Researcher: What surface does this 67-residue minibinder cover on its target, an immunity protein 63 domain-containing protein from Hymenobacter?

Target: MLALGALEAVVKALGQQLDAPPELLPTFGYNRDFAYPEVRVSQAGYHWVIVERGREEENRVFAQLDELLYQVFESVTFSLASSYELRHRIEGQDSRILLFARQVALLAQLDASWADRCRTKADFYLTGRP

Starting binder: MDEEEAIDELLAMLKSSPPYNREELYKYKRLYYRLLSKVKKNRKEKKQAKKIEREFEKLEKKLEKKR

A model of the two together, with the target as the first chain:
């Protein structure tokens, strides 16, 4: 299990691989509120933490590094894909179609299995099958 | 498209294609907060912000019942 500093280094390297602005990456061991994602490491595993209005609204724990990294980069690529969709919006089309297609392509730059996982989730969202 | 227009488009997306879970809701909230930080504050923008914040509150309550 990686220590927080080593985890931060891994996340930053992947972020640079995507050419992602640093402000899209989570914080490490502190929060910024406003639903900014925070990453922590404990004996229980890797934590994905959301703080809003001073309250810890979410604290998910992942046993494996790959699971946490997917959560982080699914979030980062969503932000990048959202910006892309807003600039390239296709009138008359569900905006999520272009957004999710872009997100999957971005994840594929990092990990093919992450892209496949995201594609499966996007298909559920677009068909309305929870 | 400027940030004010992007916020209007986000509100429209939330209404037409609401998030299925809290994870998705928070991704949209983070997008909103980022856009809001770039908008010059005036009475029009404050009214716009209240509209989308009310929609986020509504969706959050709806998704909490599905937990």
């Amino acid at each position: 299990m990686l220590a927080l500093g080593a985890l931060e280094a891994v996340v930053k390297a992947l972020g640079q691989q995507l050419d992602a602005p640093p402000e899209l990456l989570p914080t490490f061991g502190y929060n910024r509120d406003f639903a900014y994602p925070e990453v922590r490491v404990s004996q229980a595993g890797y934590h994905w933490v959301i703080v809003e209005r001073g309250r810890e609204e979410e604290n998910r724990v992942f046993a494996q590094l790959d699971e946490l990294l997917y959560q982080v980069f699914e979030s980062v690529t969503f932000s990048l894909a959202s910006s892309y969709e807003l600039r390239h919006r296709i009138e008359g089309q569900d905006s999520r179609i272009l957004l999710f297609a872009r997100q999957v392509a971005l994840l594929a730059q990092l990990d093919a299995s992450w892209a496949d996982r995201c594609r499966t989730k996007a298909d559920f969202y677009l068909t309305g099958r929870p | 498209m400027d940030e004010e227009e992007a916020i209007d488009e986000l509100l429209a997306m939330l209404k037409s294609s609401p998030p299925y879970n809290r994870e998705e809701l928070y991704k949209y909230k983070r997008l909103y907060y980022r856009l809001l930080s770039k908008v010059k504050k005036n009475r029009k923008e404050k009214k716009q912000a209240k509209k989308i914040e009310r929609e986020f509150e509504k969706l959050e309550k709806k998704l909490e019942k599905k937990r």

Modeller: It covers a helical face bearing target F78, S82 and L86, an acidic strand patch around E52 and E57, and nearby loops. The binder's second helix supplies most contacts. The structures and binding effects, however believable, are computed rather than measured.

Researcher: What about M1W/E9M/E24V/K27N? Binder M1 touches target L86 and E24 touches target Y125, while E9 and K27 form salt bridges with target R89 and E74.

Modeller: This design ranks lower than the start, which stays the running best. W1 reaches target R87, but V24 only grazes target Y125, and both salt bridges disappear. Those losses may outweigh the added packing.

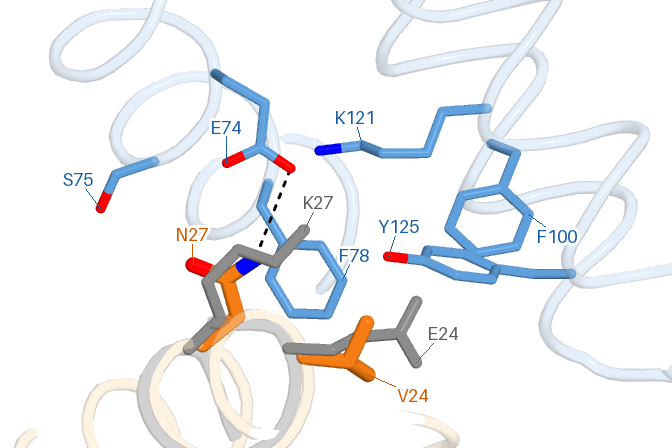
K27N and E24V near target E74, F78 and Y125, with old side chains gray, new ones orange and target residues blue. Only one of the repeated predictions is pictured each time, with dashes for its possible hydrogen bonds; the text follows the consensus of the predictions, so the two can differ.

Researcher: And E23Q/R30N? Binder E23 pairs with target R60, and R30 hydrogen-bonds to target S75 and the A35 backbone.

Modeller: The pair is expected to enhance affinity and is carried forward. Q23 hydrogen-bonds to target R60, N30 to the target F34 backbone, and binder R34 gains contact with target Y36. A shorter side chain may suit this loop, though neither replacement is isolated.

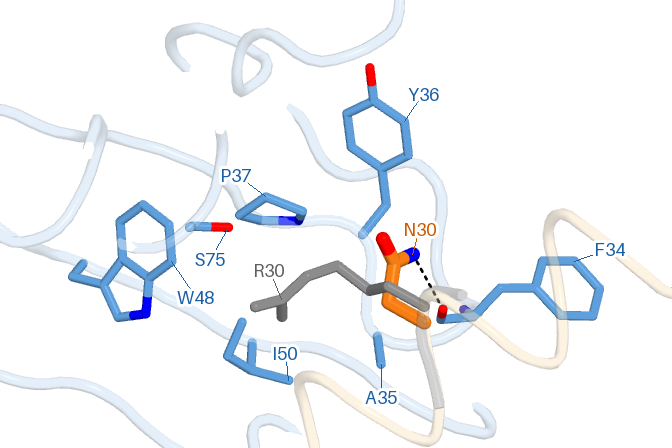
R30N beside target F34, A35 and P37.

Researcher: Binder L31 rests against target S82. What does L31F do?

Modeller: It is computed to be favorable and joins the running best. The ring spans target S82, S83 and L86, probably covering the shallow surface over these small serines more fully than leucine.

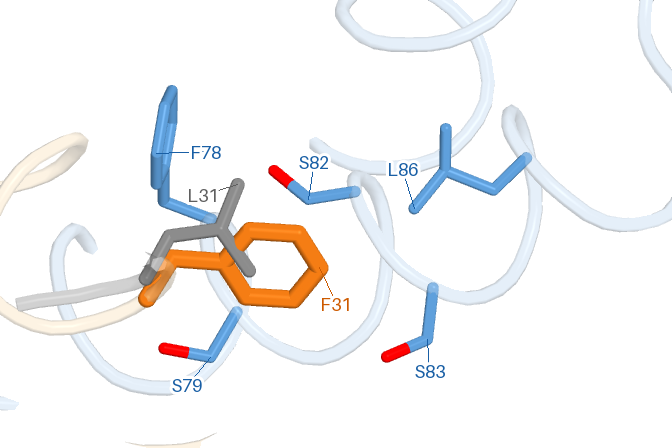
L31F facing target S82, S83 and L86.

Researcher: How about Y20F/F31M, changing that ring and binder Y20, which lies against target F124 and Y125?

Modeller: That is a poorer predicted binder. F20 loses target F124 and M31 loses target S83, so reduced coverage at either site could be responsible.

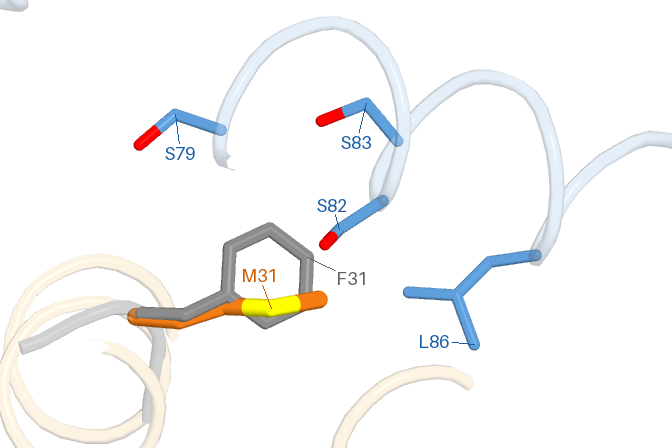
F31M beside target S82, S83 and L86.

Researcher: What of E9R/Y28H? Binder E9 pairs with target R89, and Y28 touches target F78.

Modeller: The design ranks higher, and both replacements stay. H28 still meets target F78. R9 hydrogen-bonds to the target L86 backbone and lies along target R89, bonding to it through its own backbone. These contacts may offset the neighboring positive charges, although H28 could also contribute.

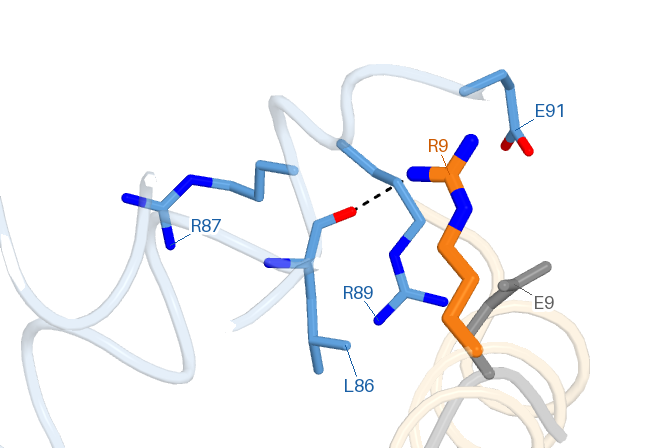
E9R near target L86 and R89.

Researcher: And S17N/E24D? Binder S17 contacts target D94 and R96, while E24 engages target K121 and Y125, close to the acidic target E74.

Modeller: This is expected to reduce affinity. N17 adds a hydrogen bond to target R96, and D24 keeps its partners while avoiding target E74, so the contacts do not explain the result.

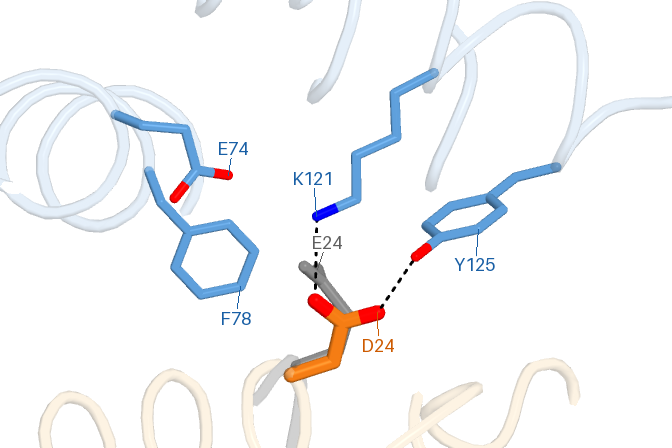
E24D among target E74, K121 and Y125.

Researcher: What happens with Y33P/L35K? Binder Y33 touches target F34 and hydrogen-bonds to target E52, while L35 brushes target L86.

Modeller: It ranks far lower, and the binder cannot be placed reliably. Proline removes the ring and may disrupt the main binding helix, though the lysine could hurt too.

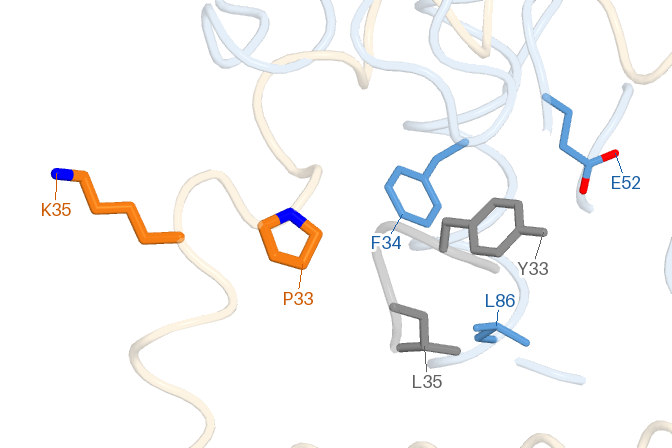
Y33P and L35K laid onto the earlier pose, near target F34, E52 and L86.

Researcher: And R9S/R22N? Binder R9 contacts target L86 and R89, and R22 forms a salt bridge with target E57.

Modeller: The pair is computed to be unfavorable. S9 retains only its backbone bond to target R89, and N22 has no lasting partner. Both are probably too short to stand in for arginine.

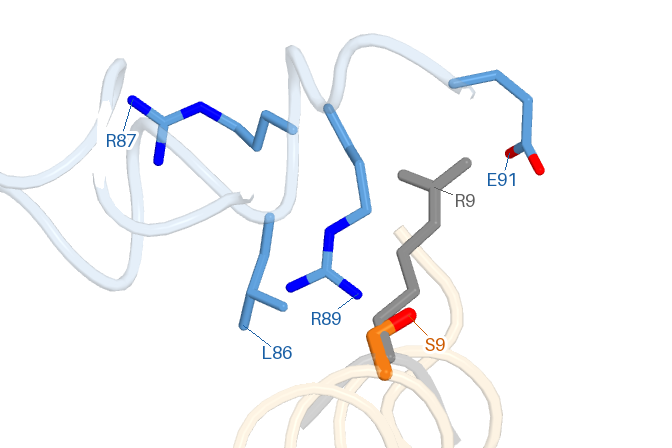
R9S beside target L86 and R89.

Researcher: Consider A12G/N21K/E24L/F31Y. Binder A12 skims target R89, N21 and E24 hydrogen-bond to target Y125, and F31 covers the serine patch.

Modeller: This is a far poorer predicted binder, with no dependable binding arrangement. Glycine might loosen the first helix, or the tyrosine hydroxyl might fit badly, but the effects cannot be separated.

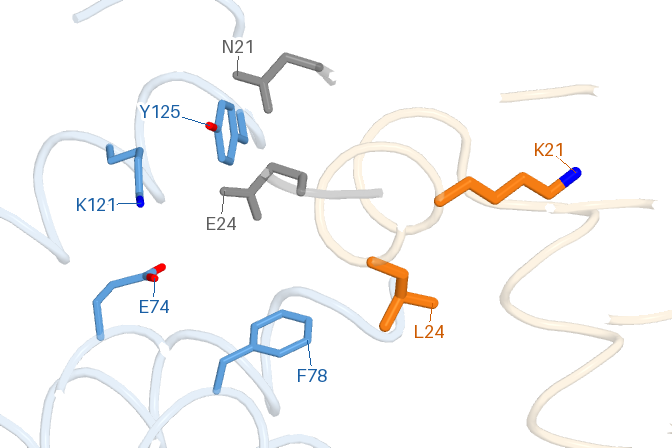
E24L and N21K laid onto the earlier pose, near target F78, K121 and Y125.

Researcher: What about N21D/E24L/K27Y/V39G? Binder N21 and E24 bond to target Y125, K27 pairs with target E74 near target K121, and V39 has no regular contact.

Modeller: It is expected to enhance affinity and becomes the running best. D21 keeps the bond to target Y125, L24 nestles against target F78 and Y125, and G39 remains uninvolved. Y27 hydrogen-bonds to target Q71 and E74 while lying against S75 and F78. Plausibly, this partly aromatic surface suits uncharged side chains that pack well and avoid repulsion. E24L also appears in the previous design, so a group's outcome need not reflect each member.

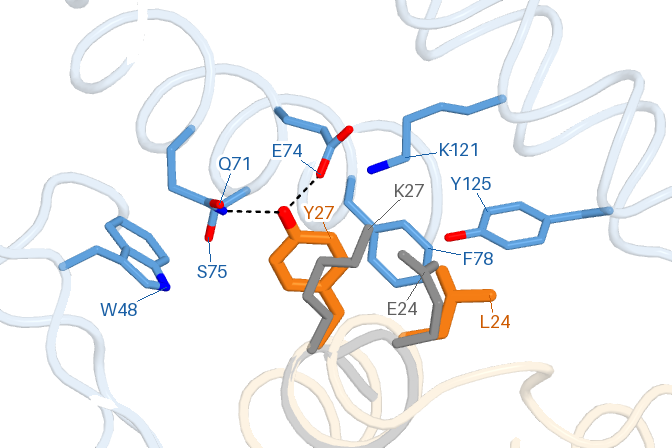
K27Y and E24L near target Q71, E74, F78 and Y125.

Researcher: How does R9I/Y26H fare? Binder R9 bonds to the target L86 backbone, and Y26 touches target I50 and hydrogen-bonds to target E57.

Modeller: It ranks lower. I9 touches target L86 and R89, and H26 touches target I50 and E58, but neither keeps its predecessor's hydrogen bonding, which may be the cost.

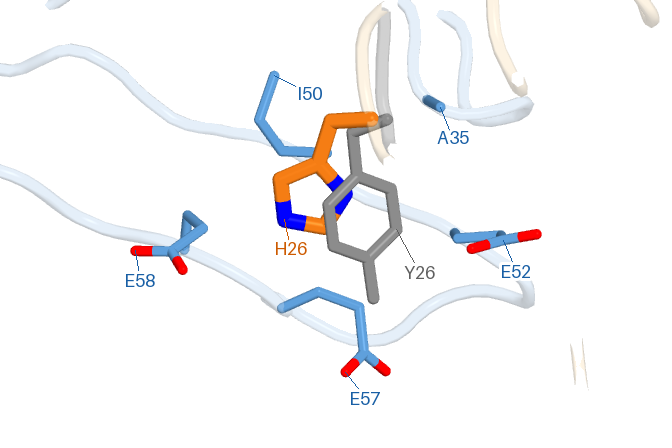
Y26H beside target I50, E57 and E58.

Researcher: And A6L/R22M/L24K/Y33F? Binder A6 grazes target L86, R22 pairs with target E57, L24 meets target F78 and Y125, and Y33 bonds to target E52.

Modeller: The set is computed to be strongly unfavorable. L6 gains packing, and K24 pairs with target E74 but sits near the positive target K121. M22 and F33 lose their links to the acidic strand patch, which probably contributes.

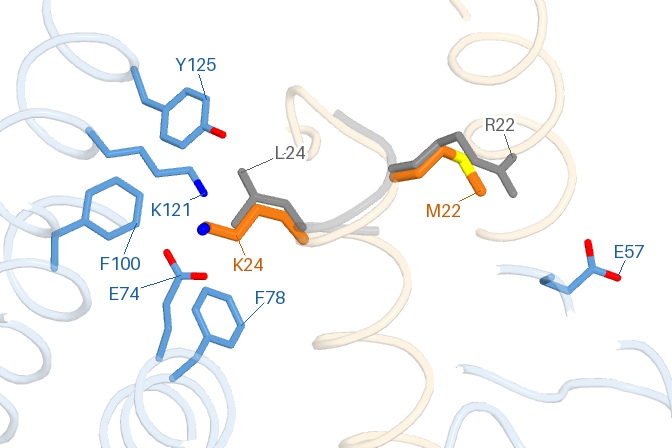
L24K and R22M near target E57, E74 and K121.

Researcher: What of M13A/R22K? Binder M13 lies against target S95, R96 and L99, and R22 has its bridge to target E57.

Modeller: That is expected to reduce affinity. A13 scarcely reaches the target, and K22 loses the bridge despite keeping the charge. Methionine's bulk, arginine's reach or both seem useful.

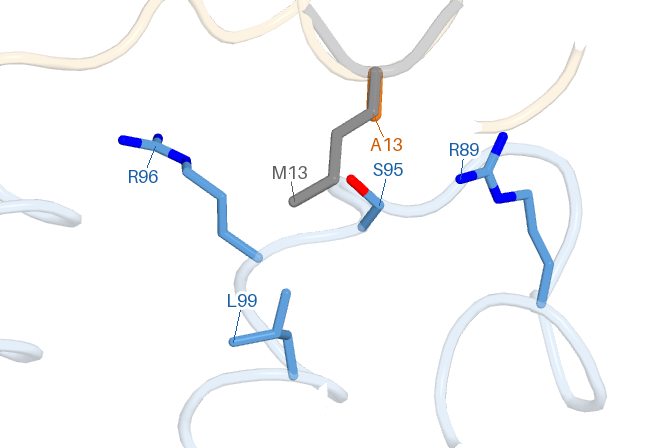
M13A facing target S95, R96 and L99.

Researcher: And Q23L/L24K/K29A/L35I? Binder Q23 now hydrogen-bonds to target Q71, E74 and K121, L24 touches target F78 and Y125, K29 pairs with target E52, and L35 brushes target L86.

Modeller: This design ranks far lower and has no trustworthy placement. L23 and A29 cannot make those polar links, and K24 puts charge beside aromatic rings. Any of these might matter.

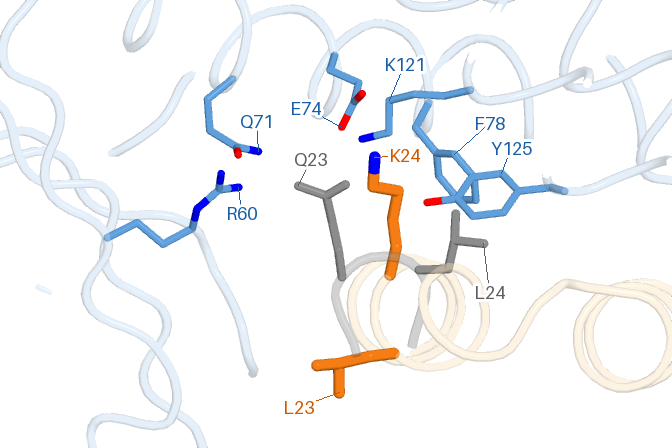
Q23L and L24K laid onto the earlier pose, near target Q71, E74 and K121.

Researcher: Binder K47, in the third helix, has no persistent target contact. What does K47E do?

Modeller: Predicted affinity is essentially unchanged, and the running best keeps K47. E47 also finds no partner, presumably being too far from the interface.

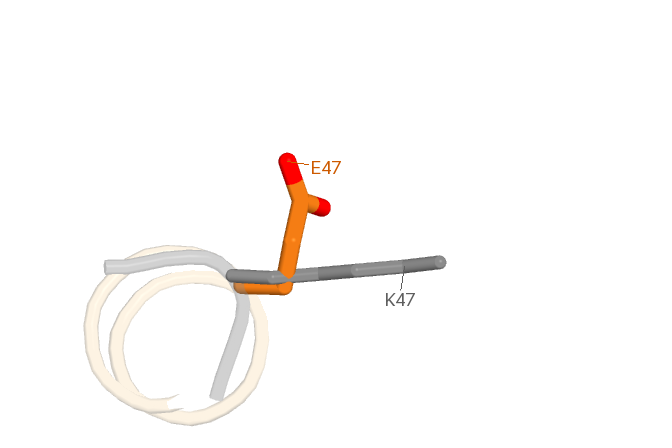
K47E, with no target residue close enough to draw.

Researcher: How about Y20V/K41P? Binder Y20 touches target F124 and Y125, while K41 sits in a loop without a regular partner.

Modeller: It is a poorer predicted binder. V20 keeps only target Y125, suggesting that a large ring helps, although P41, still out of contact, might alter the binder's loop.

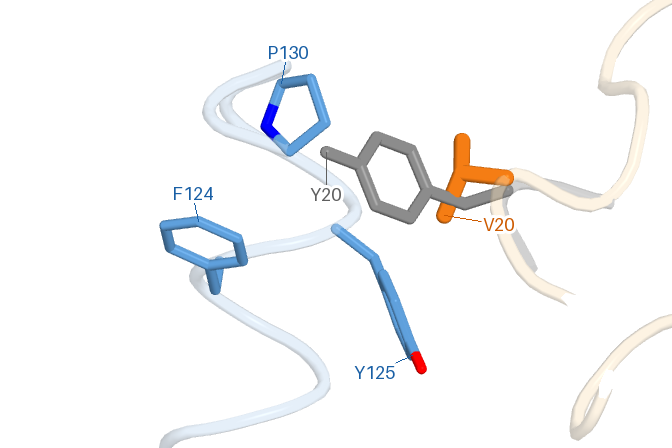
Y20V beside target F124 and Y125.

Researcher: And R9H/L24I/F31Y/R34K? Binder R9 and F31 both contact target L86, binder L24 meets target F78 and Y125, and R34 engages target E23, L24 and Y36.

Modeller: This is expected to reduce affinity greatly. The binder shifts, Y31 and K34 disengage, and M13 loses its patch. H9 keeps only target L86, and I24 only target F78. Both designs containing F31Y rank far lower, hinting that the hydroxyl fits poorly, but neither isolates it.

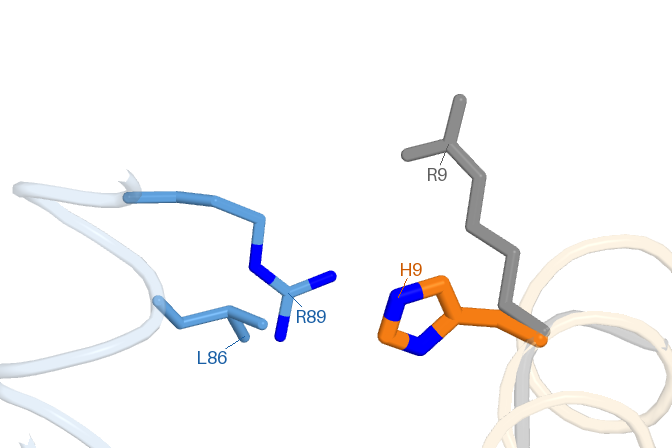
R9H near target L86 and R89, with the old binder laid onto the new pose.

Researcher: What about Y33V/L35R? Binder Y33 contacts target F34 and E52, and L35 lightly touches target L86.

Modeller: It is computed to be highly unfavorable, leaving the binding geometry uncertain. Since this happens without proline, losing the tyrosine or placing a positive charge at position 35 may be enough.

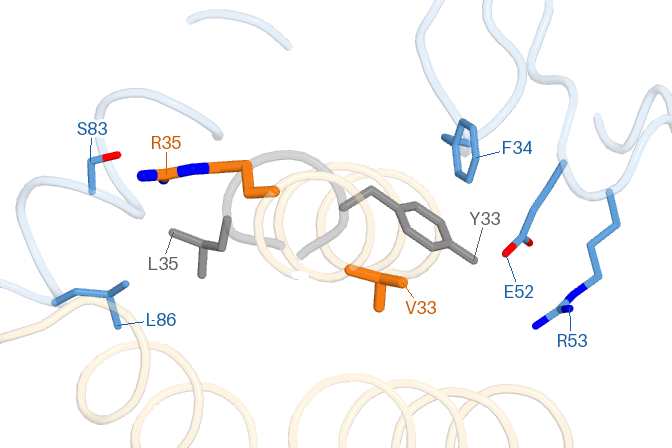
Y33V and L35R laid onto the earlier pose, near target F34, E52 and L86.

Researcher: Which design is best overall?

Modeller: The one carrying E9R/N21D/E23Q/E24L/K27Y/Y28H/R30N/L31F/V39G. It ranks far higher than the start, and its interface is predicted with confidence.

Final binder: MDEEEAIDRLLAMLKSSPPYDRQLLYYHKNFYYRLLSKGKKNRKEKKQAKKIEREFEKLEKKLEKKR

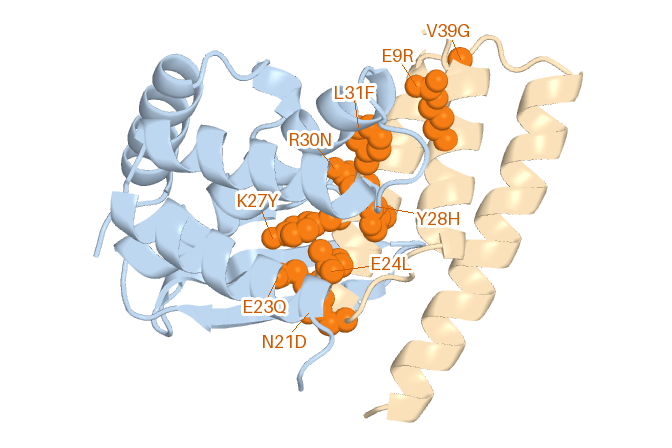
The final complex, with the target pale blue, the binder pale orange and side chains that differ from the start as orange spheres.

Researcher: So what does this target want from a binder?

Modeller: The predictions favor an intact helix laying large, uncharged side chains across the target's helical face. The clearest case is binder F31 over target S82, S83 and L86, the only gain traced to a single replacement. Grouped replacements support binder L24 and Y27 around target F78, with M13 and Y20 extending the packing.

Around that core, they favor polar side chains with the reach to meet their partners. Binder R22, Y26, K29 and Y33 serve target E52 and E57, Q23 bonds to target Q71, E74 and K121, and R9, N30 and R34 hydrogen-bond to the target backbone.

They disfavor designs that shrink binder position 13 or 20, replace R9, R22 or Y33, put positive charge at 24 or 35, or put tyrosine at 31. Each warning is tentative, because those replacements always come with others.